Biochemist: This site on the Roadblock/LAMTOR2 domain-containing protein mixes greasy side chains with polar groups that give up water when covered. How can a nanobody satisfy both?

The target sequence is: MQETLDALREIPHVISVEFLDKENNNTGLSFQQLSALLNKKSRLTLIGNEGCAVFFENKSSIFLVRTEANVNLGAIDLLIDSLKKRA

The starting nanobody is: EVQVVESGGGLVQPGGSLRLSCAASGFTLPFEYYLVAWYRQAPGNQHERVAIIRANGNTEYRDSVKGRFTISRDNAKNTGYLQMNSLKSEDTAVYYCATRFGLIPSPRDRFPYWGQGTQVTVSS

Modelled complex:
Amino acid sequence: MQETLDALREIPHVISVEFLDKENNNTGLSFQQLSALLNKKSRLTLIGNEGCAVFFENKSSIFLVRTEANVNLGAIDLLIDSLKKRA
Amino acid sequence: EVQVVESGGGLVQPGGSLRLSCAASGFTLPFEYYLVAWYRQAPGNQHERVAIIRANGNTEYRDSVKGRFTISRDNAKNTGYLQMNSLKSEDTAVYYCATRFGLIPSPRDRFPYWGQGTQVTVSS
């Protein structure tokens, strides 16, 4: 888990990787709103003109990757997918 | 197309009150996922943010309007509001409603959706 989160942070143009719960949620959306957006999906990617937000769920936790617009989303997707695999 | 329309401006005396409305439509997601901000611009000045209400309901105010202005929203009506009380001559400006998706992926993100503005004039 932590190794993959650290690798996400090292991808060029990634601004942050955050764990979200009721106490640690500075997104401007409530945790209930975030959960409803995911709606049992494993990942949601929002693309804006100035950057991207990638939400993903792992073991009932929600994580948010914030990026600049020119990030390699494919690299992010590969790392997130590695969390779903069993060794 | 996203559309944003302000209403409720007018002429009032100092100490008076006005309620501004911001009607929004055309979003891809429900309005409740969008934040609403009010900006104003007086002649010769730059736009300044007056108040913001986020998707989670959190609010922020410019110091000069705290205690006098209240921002609110009615998600069922796709509408934001700015209640302005104890109005002063320095509140005279064109007031603009601006909106965007409530998640801020970058601090450099801008408001892509703006209304045409509604004039507020505070004069005796």
């Amino acid at each position: 888990m932590q190794e993959t989160l650290d690798a996400l942070r090292e991808i060029p143009h990634v601004i942050s990787v955050e764990f979200l719960d009721k106490e640690n949620n500075n997104t401007g959306l409530s945790f209930q709103q975030l959960s409803a957006l995911l709606n049992k999906k494993s990942r949601l990617t929002l693309i804006g003109n100035e950057g991207c937000a990638v939400f993903f769920e792992n073991k009932s936790s929600i994580f948010l990757v914030r990026t600049e617009a020119n990030v390699n989303l494919g690299a992010i997707d590969l790392l997130i997918d590695s969390l779903k695999k069993r060794a | 197309e996203v559309q944003v329309v302000e209403s409720g401006g007018g002429l009032v005396q100092p100490g008076g009150s006005l309620r501004l409305s911001c009607a929004a439509s055309g979003f891809t997601l429900p309005f409740e996922y969008y934040l609403v901000a009010w900006y104003r611009q007086a002649p010769g000045n730059q736009h300044e943010r007056v108040a913001i209400i986020r998707a989670n309901g959190n609010t922020e105010y410019r110091d000069s309007v705290k205690g006098r202005f209240t921002i609110s929203r009615d998600n069922a009506k796709n509408t934001g509001y700015l209640q302005m009380n104890s109005l002063k001559s320095e509140d005279t400006a064109v007031y603009y409603c601006a909106t965007r998706f409530g998640l801020i992926p970058s601090p450099r993100d801008r408001f892509p959706y703006w209304g045409q503005g509604t004039q507020v004039t505070v004069s005796s």

Structural biologist: We can compare each mutant with the reference, meaning the best design so far. All structures and binding effects here are computed, with no experimental test behind them. Numbering is sequential along each chain, not by an antibody scheme.

Biochemist: Take Y33W+P105F. In the binder's CDR1, Y33 rests on target helix residues Q33 and L37, while P105 in CDR3 grazes target R66.

Structural biologist: The pair is predicted to be damaging. No reliable binding arrangement emerges, so crowding by the larger rings is only a guess.

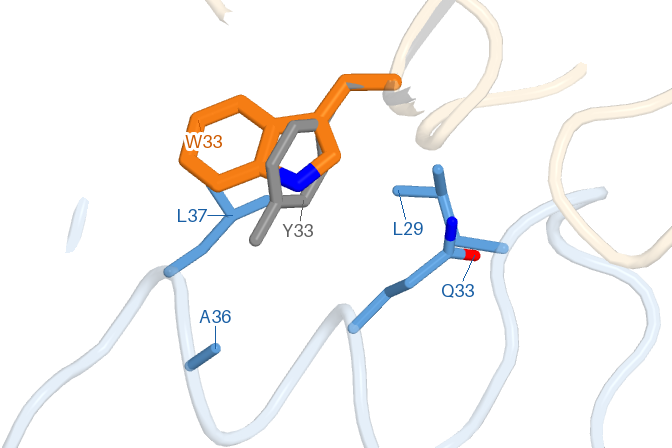
Y33W overlaid on the earlier pose, with the old side chain gray, the new one orange, and target residues including Q33 and L37 blue. Throughout, dashed lines are the polar contacts of just the one model drawn; some don't hold up in repeat predictions, and the text doesn't count them.

Biochemist: What about R54K+I104F? R54 in CDR2 brushes target G28, and the backbone of I104 hydrogen-bonds to target R66.

Structural biologist: This is predicted to be advantageous and becomes the reference. K54 settles against target G28, F104 covers target L46, I47, G48 and A53, and the backbones of binder G102 and L103 now bond to R66. Burying that nonpolar strand surface under a ring plausibly helps, though neither swap is tested alone.

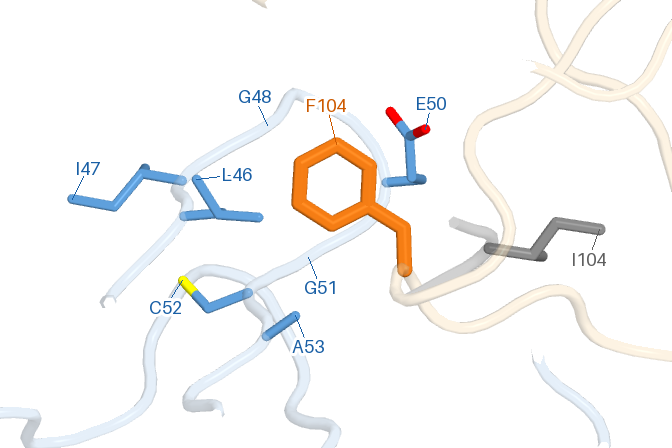
I104F beside target L46, I47, G48 and A53.

Biochemist: And Y33N+K54L? Y33 now touches target L29, Q33 and L37, and K54 meets target G28.

Structural biologist: That is predicted to be severely damaging, with no dependable pose. Short, polar asparagine may cover the leucines poorly, but the other swap could matter too.

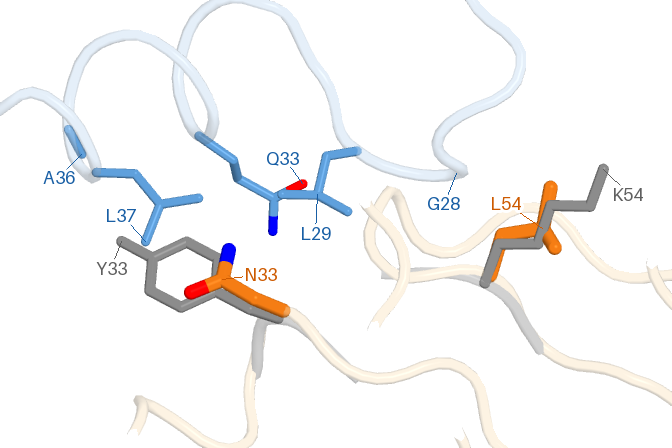
Y33N+K54L overlaid on the earlier pose, near target G28, L29, Q33 and L37.

Biochemist: E32S+Y33M changes the same tyrosine, along with a glutamate that only skims target Q33.

Structural biologist: It is predicted to be tolerated, with no real change, so the reference stays. The binder shifts: S32 hydrogen-bonds to the backbone of target G28, M33 touches target L29, and N56 bonds to target N26. Meanwhile binder K54 and A55 lose their hold on G28, so gains and losses may cancel.

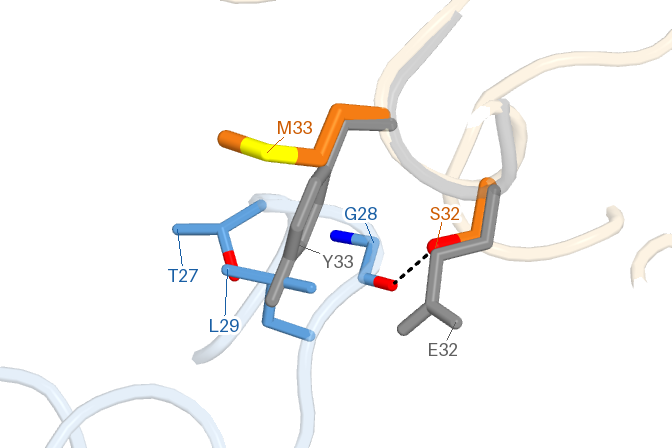
E32S+Y33M near target T27, G28 and L29, with the old binder overlaid on the new pose.

Biochemist: How does F104V+Y113F fare? F104 lies across target L46 to G48 and A53, whereas Y113 has no lasting contact.

Structural biologist: It is predicted to be very damaging, and the binder cannot be placed with confidence. Valine probably cannot span the ring's patch, although a cost from Y113F is possible.

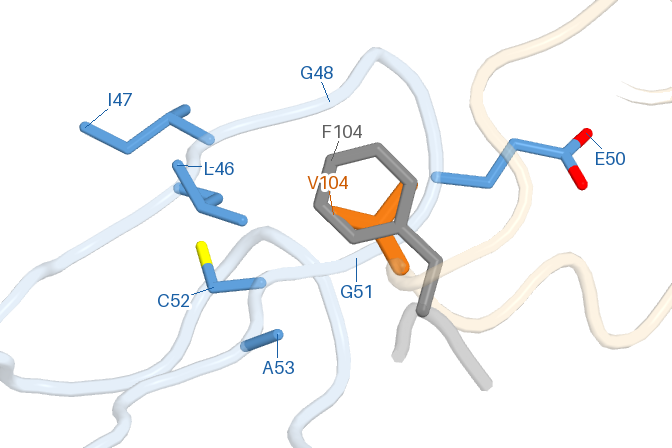
F104V beside target L46, I47, G48 and A53.

Biochemist: Consider L29G+P105L. The binder's L29 touches target L37, and P105 nestles against target I15, G51 and R66.

Structural biologist: This mutant is predicted to be strongly damaging. Its pose is uncertain, but removing a hydrophobic side chain and a rigid proline could loosen both loops.

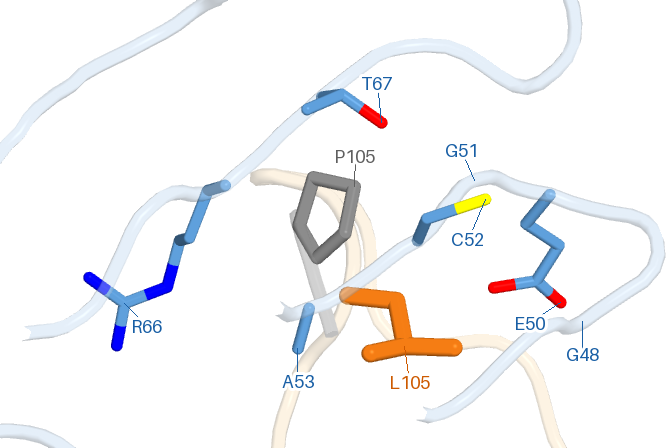
P105L near target E50, G51 and R66.

Biochemist: What of F101Y+L103T? F101 contacts target L37 and L46. L103 sits among target T27, L29, L34, F55 and L64.

Structural biologist: Together they are predicted to be severely damaging, leaving no trustworthy pose. Each brings a hydroxyl to largely greasy surroundings, where it may lose water without finding a partner.

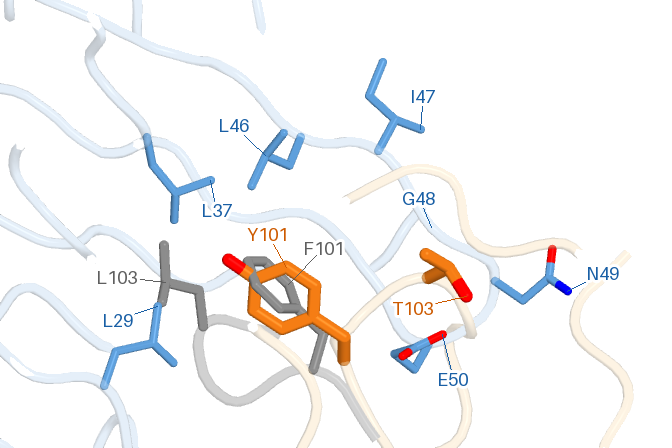
F101Y+L103T overlaid on the earlier pose, near target L29, L37 and L46.

Biochemist: L29Q+L103D replaces that same CDR3 leucine, plus the binder leucine on target L37.

Structural biologist: The combination is predicted to be damaging. Q29 hardly reaches L37. D103 keeps its backbone bond to target R66 and adds one to target T27, but leaves the hydrophobic cluster, and binder F104 moves toward it, off target I47 and G48. The added bond apparently cannot repay the lost packing and binder G102's lost bond to R66.

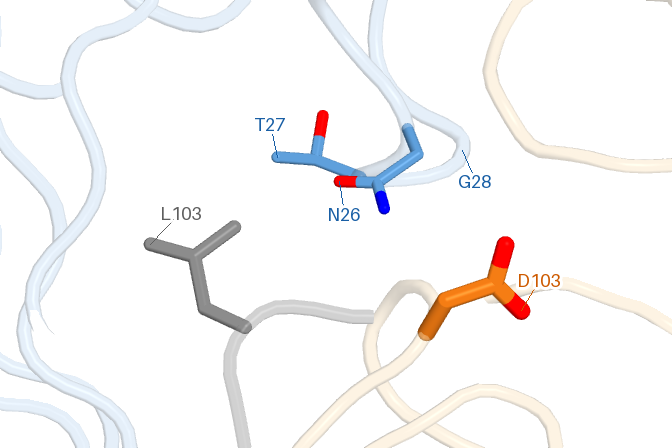
L103D near target N26, T27 and G28, with the old binder overlaid on the new pose.

Biochemist: And G102F alone? That glycine bonds to target R66 through its backbone.

Structural biologist: The swap is predicted to be highly damaging, with no clear placement. The loop may need glycine's small size or unusual backbone angles here.

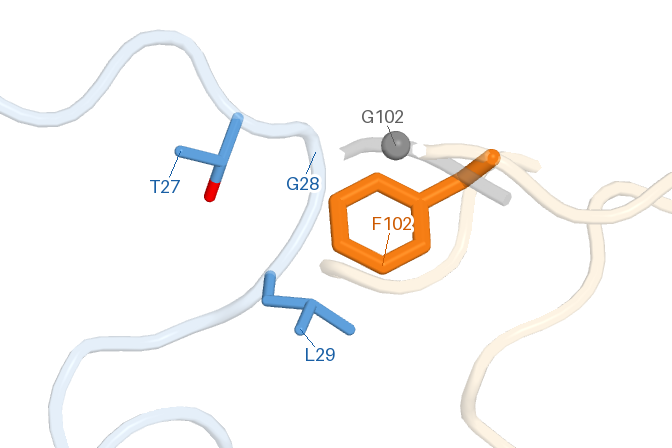
G102F near target T27, G28 and L29.

Biochemist: What does L29F do to the binder leucine resting on target L37?

Structural biologist: It is predicted to be advantageous and is carried forward. F29 reaches target L46, and binder P105 and P112 gain contact with target E50, although F101 leaves target L37. The larger hydrophobic side chain seems to seat the binder better against the strand.

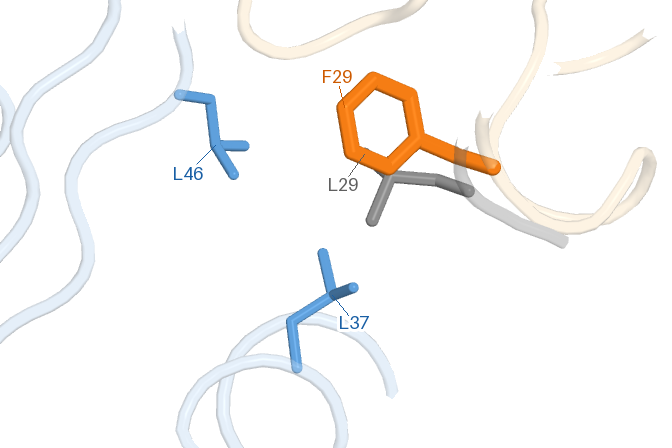
L29F beside target L37 and L46.

Biochemist: How about A55G? The alanine touches target L29, and its backbone bonds to target G28 and Q33.

Structural biologist: This is predicted to be tolerated, essentially level with the reference, which keeps alanine. Both bonds survive, and binder L103 picks up contact with target L29, suggesting the methyl group is dispensable.

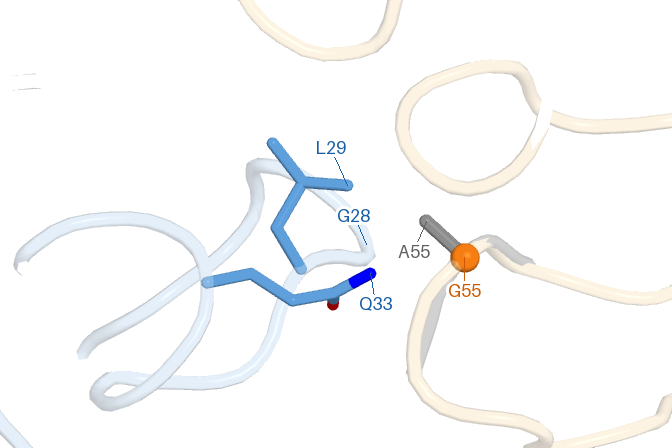
A55G beside target G28, L29 and Q33.

Biochemist: Take Y33H+G102Y, changing the tyrosine on target L29, Q33 and L37 and the glycine bonded to target R66.

Structural biologist: They are predicted to be severely damaging. There is no credible pose to inspect, but the result echoes G102F and fits a poor tolerance for rings at 102. Histidine may add its own cost.

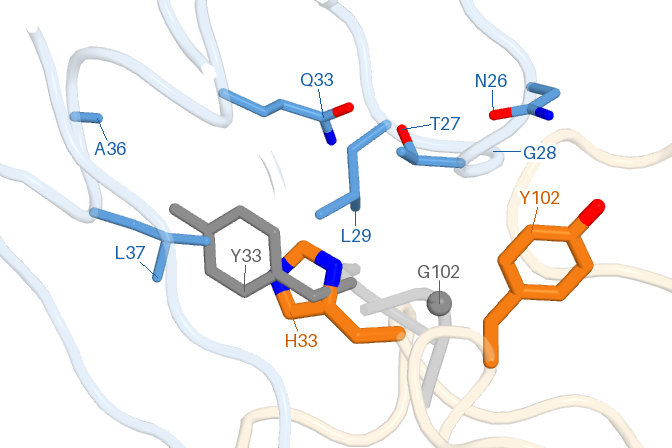
Y33H+G102Y near target T27, L29, Q33 and L37.

Biochemist: What happens with A55N+N56Q? Both original residues pair with the backbone of target G28, and N56 also lies along target L29 and S30.

Structural biologist: The mutant is predicted to be very damaging, and its pose is unresolved. Backbone pairing needs a close approach, which larger side chains might obstruct.

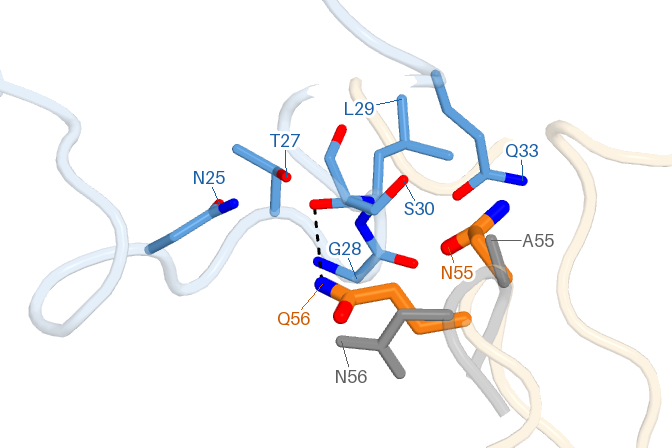
A55N+N56Q near target G28, L29, S30 and Q33.

Biochemist: And Y33F+L35T? Y33 leans on target L29, Q33 and L37, while L35 just brushes target T27 and G28.

Structural biologist: These are predicted to be strongly damaging, without a settled pose. The old contacts don't readily explain so large an effect.

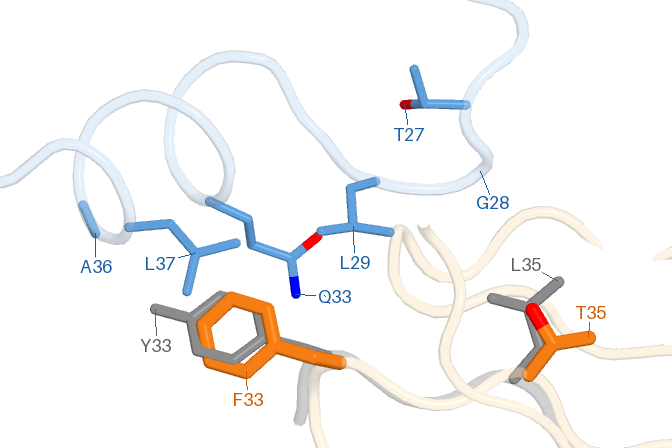
Y33F+L35T near target T27, G28, Q33 and L37.

Biochemist: In E32H+N56L, both original residues make backbone hydrogen bonds, E32 to target Q33 and N56 to target G28.

Structural biologist: That pair is predicted to be highly damaging, and no convincing complex forms in the model. Both mutants replacing N56 fare badly, hinting that asparagine suits this target loop, but each carries a second swap.

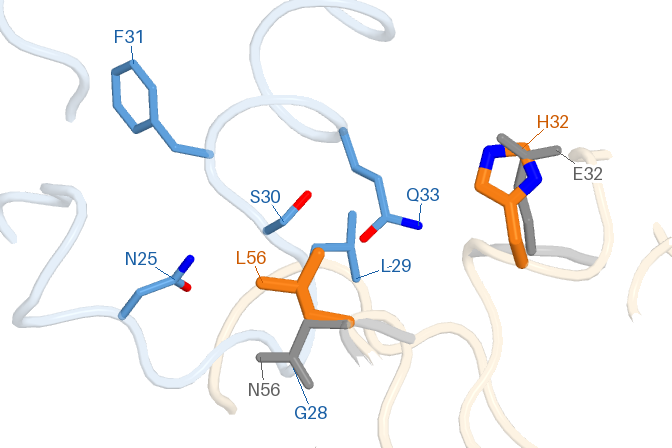
E32H+N56L overlaid on the earlier pose, near target G28, S30 and Q33.

Biochemist: What about L103V+R108G? L103 now contacts target T27, F55 and L64, and R108 has no consistent target partner.

Structural biologist: This is predicted to be advantageous, and both swaps enter the reference. V103 touches target T27, L29, A53 and F55 and keeps the backbone bond to R66, while binder F29 gains target L37. Valine may fit more neatly while staying nonpolar. G108 makes no steady contact but could alter the loop, so the credit is unresolved.

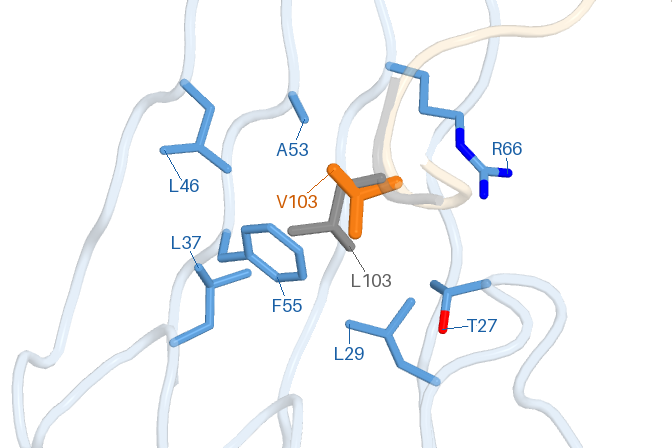
L103V among target T27, L29, A53 and F55.

Biochemist: And P105E? The proline sits against target I15, E50, G51 and R66.

Structural biologist: It is predicted to be damaging. E105 forms a salt bridge with R66 but loses E50 and G51, and binder V103 loses target T27 and A53. Proline's shape is probably worth more than the charge pair, and nearby E50 may repel glutamate.

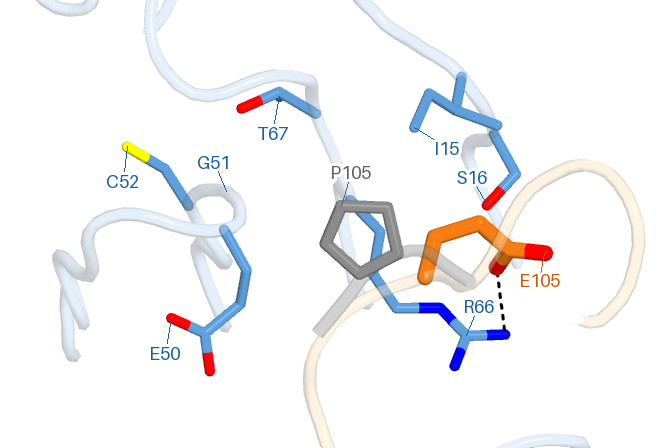
P105E near target I15, E50, G51 and R66.

Biochemist: How does F29Y+Y33H compare? F29 spans target L37 and L46, and Y33 rests on target Q33 and L37.

Structural biologist: The pair is predicted to be damaging. Y29 keeps only L46, and H33 touches target L29 instead of the helix. Both lose L37, which may explain the cost.

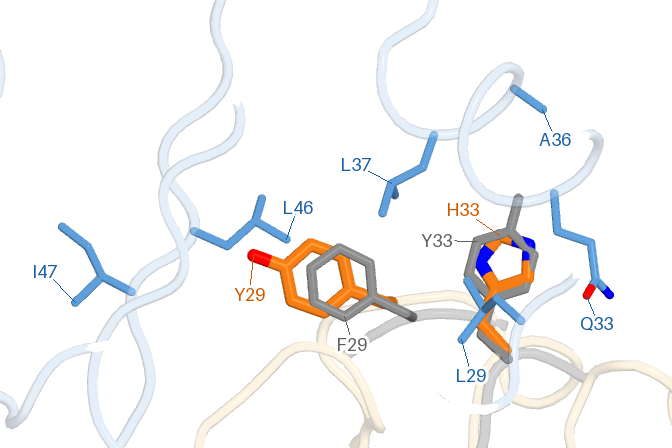
F29Y+Y33H near target L29, Q33, L37 and L46.

Biochemist: Which design comes out best overall?

Structural biologist: The one carrying L29F+R54K+L103V+I104F+R108G. It is predicted to be far better than the start, with moderate confidence in its modelled interface.

Its sequence is: EVQVVESGGGLVQPGGSLRLSCAASGFTFPFEYYLVAWYRQAPGNQHERVAIIKANGNTEYRDSVKGRFTISRDNAKNTGYLQMNSLKSEDTAVYYCATRFGVFPSPGDRFPYWGQGTQVTVSS

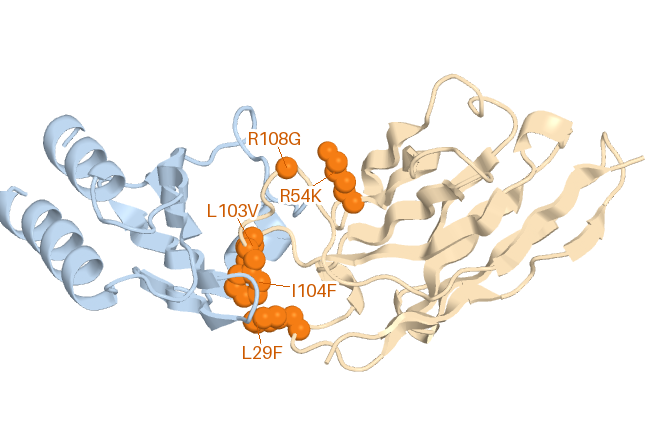
The final complex, with the target pale blue, the binder pale orange, and side chains that differ from the start as orange spheres.

Biochemist: So what does this target want from a binder?

Structural biologist: The predictions favor hydrophobic packing framed by backbone hydrogen bonds. Phenylalanines at binder 29, 101 and 104 gather around target L46, a compact nonpolar residue at 103 meets target A53 and F55, and Y33 covers the helix. For the polar groups, they favor a small residue at binder 55 and asparagine at 56 against target G28, with the backbones of G102 and V103 facing target R66 and proline kept at 105.

They disfavor bulk at binder 102, trading P105 for a charge, and, judging from paired swaps, shrinking 104, enlarging 55 and 56, or putting polar groups at 29, 101 and 103.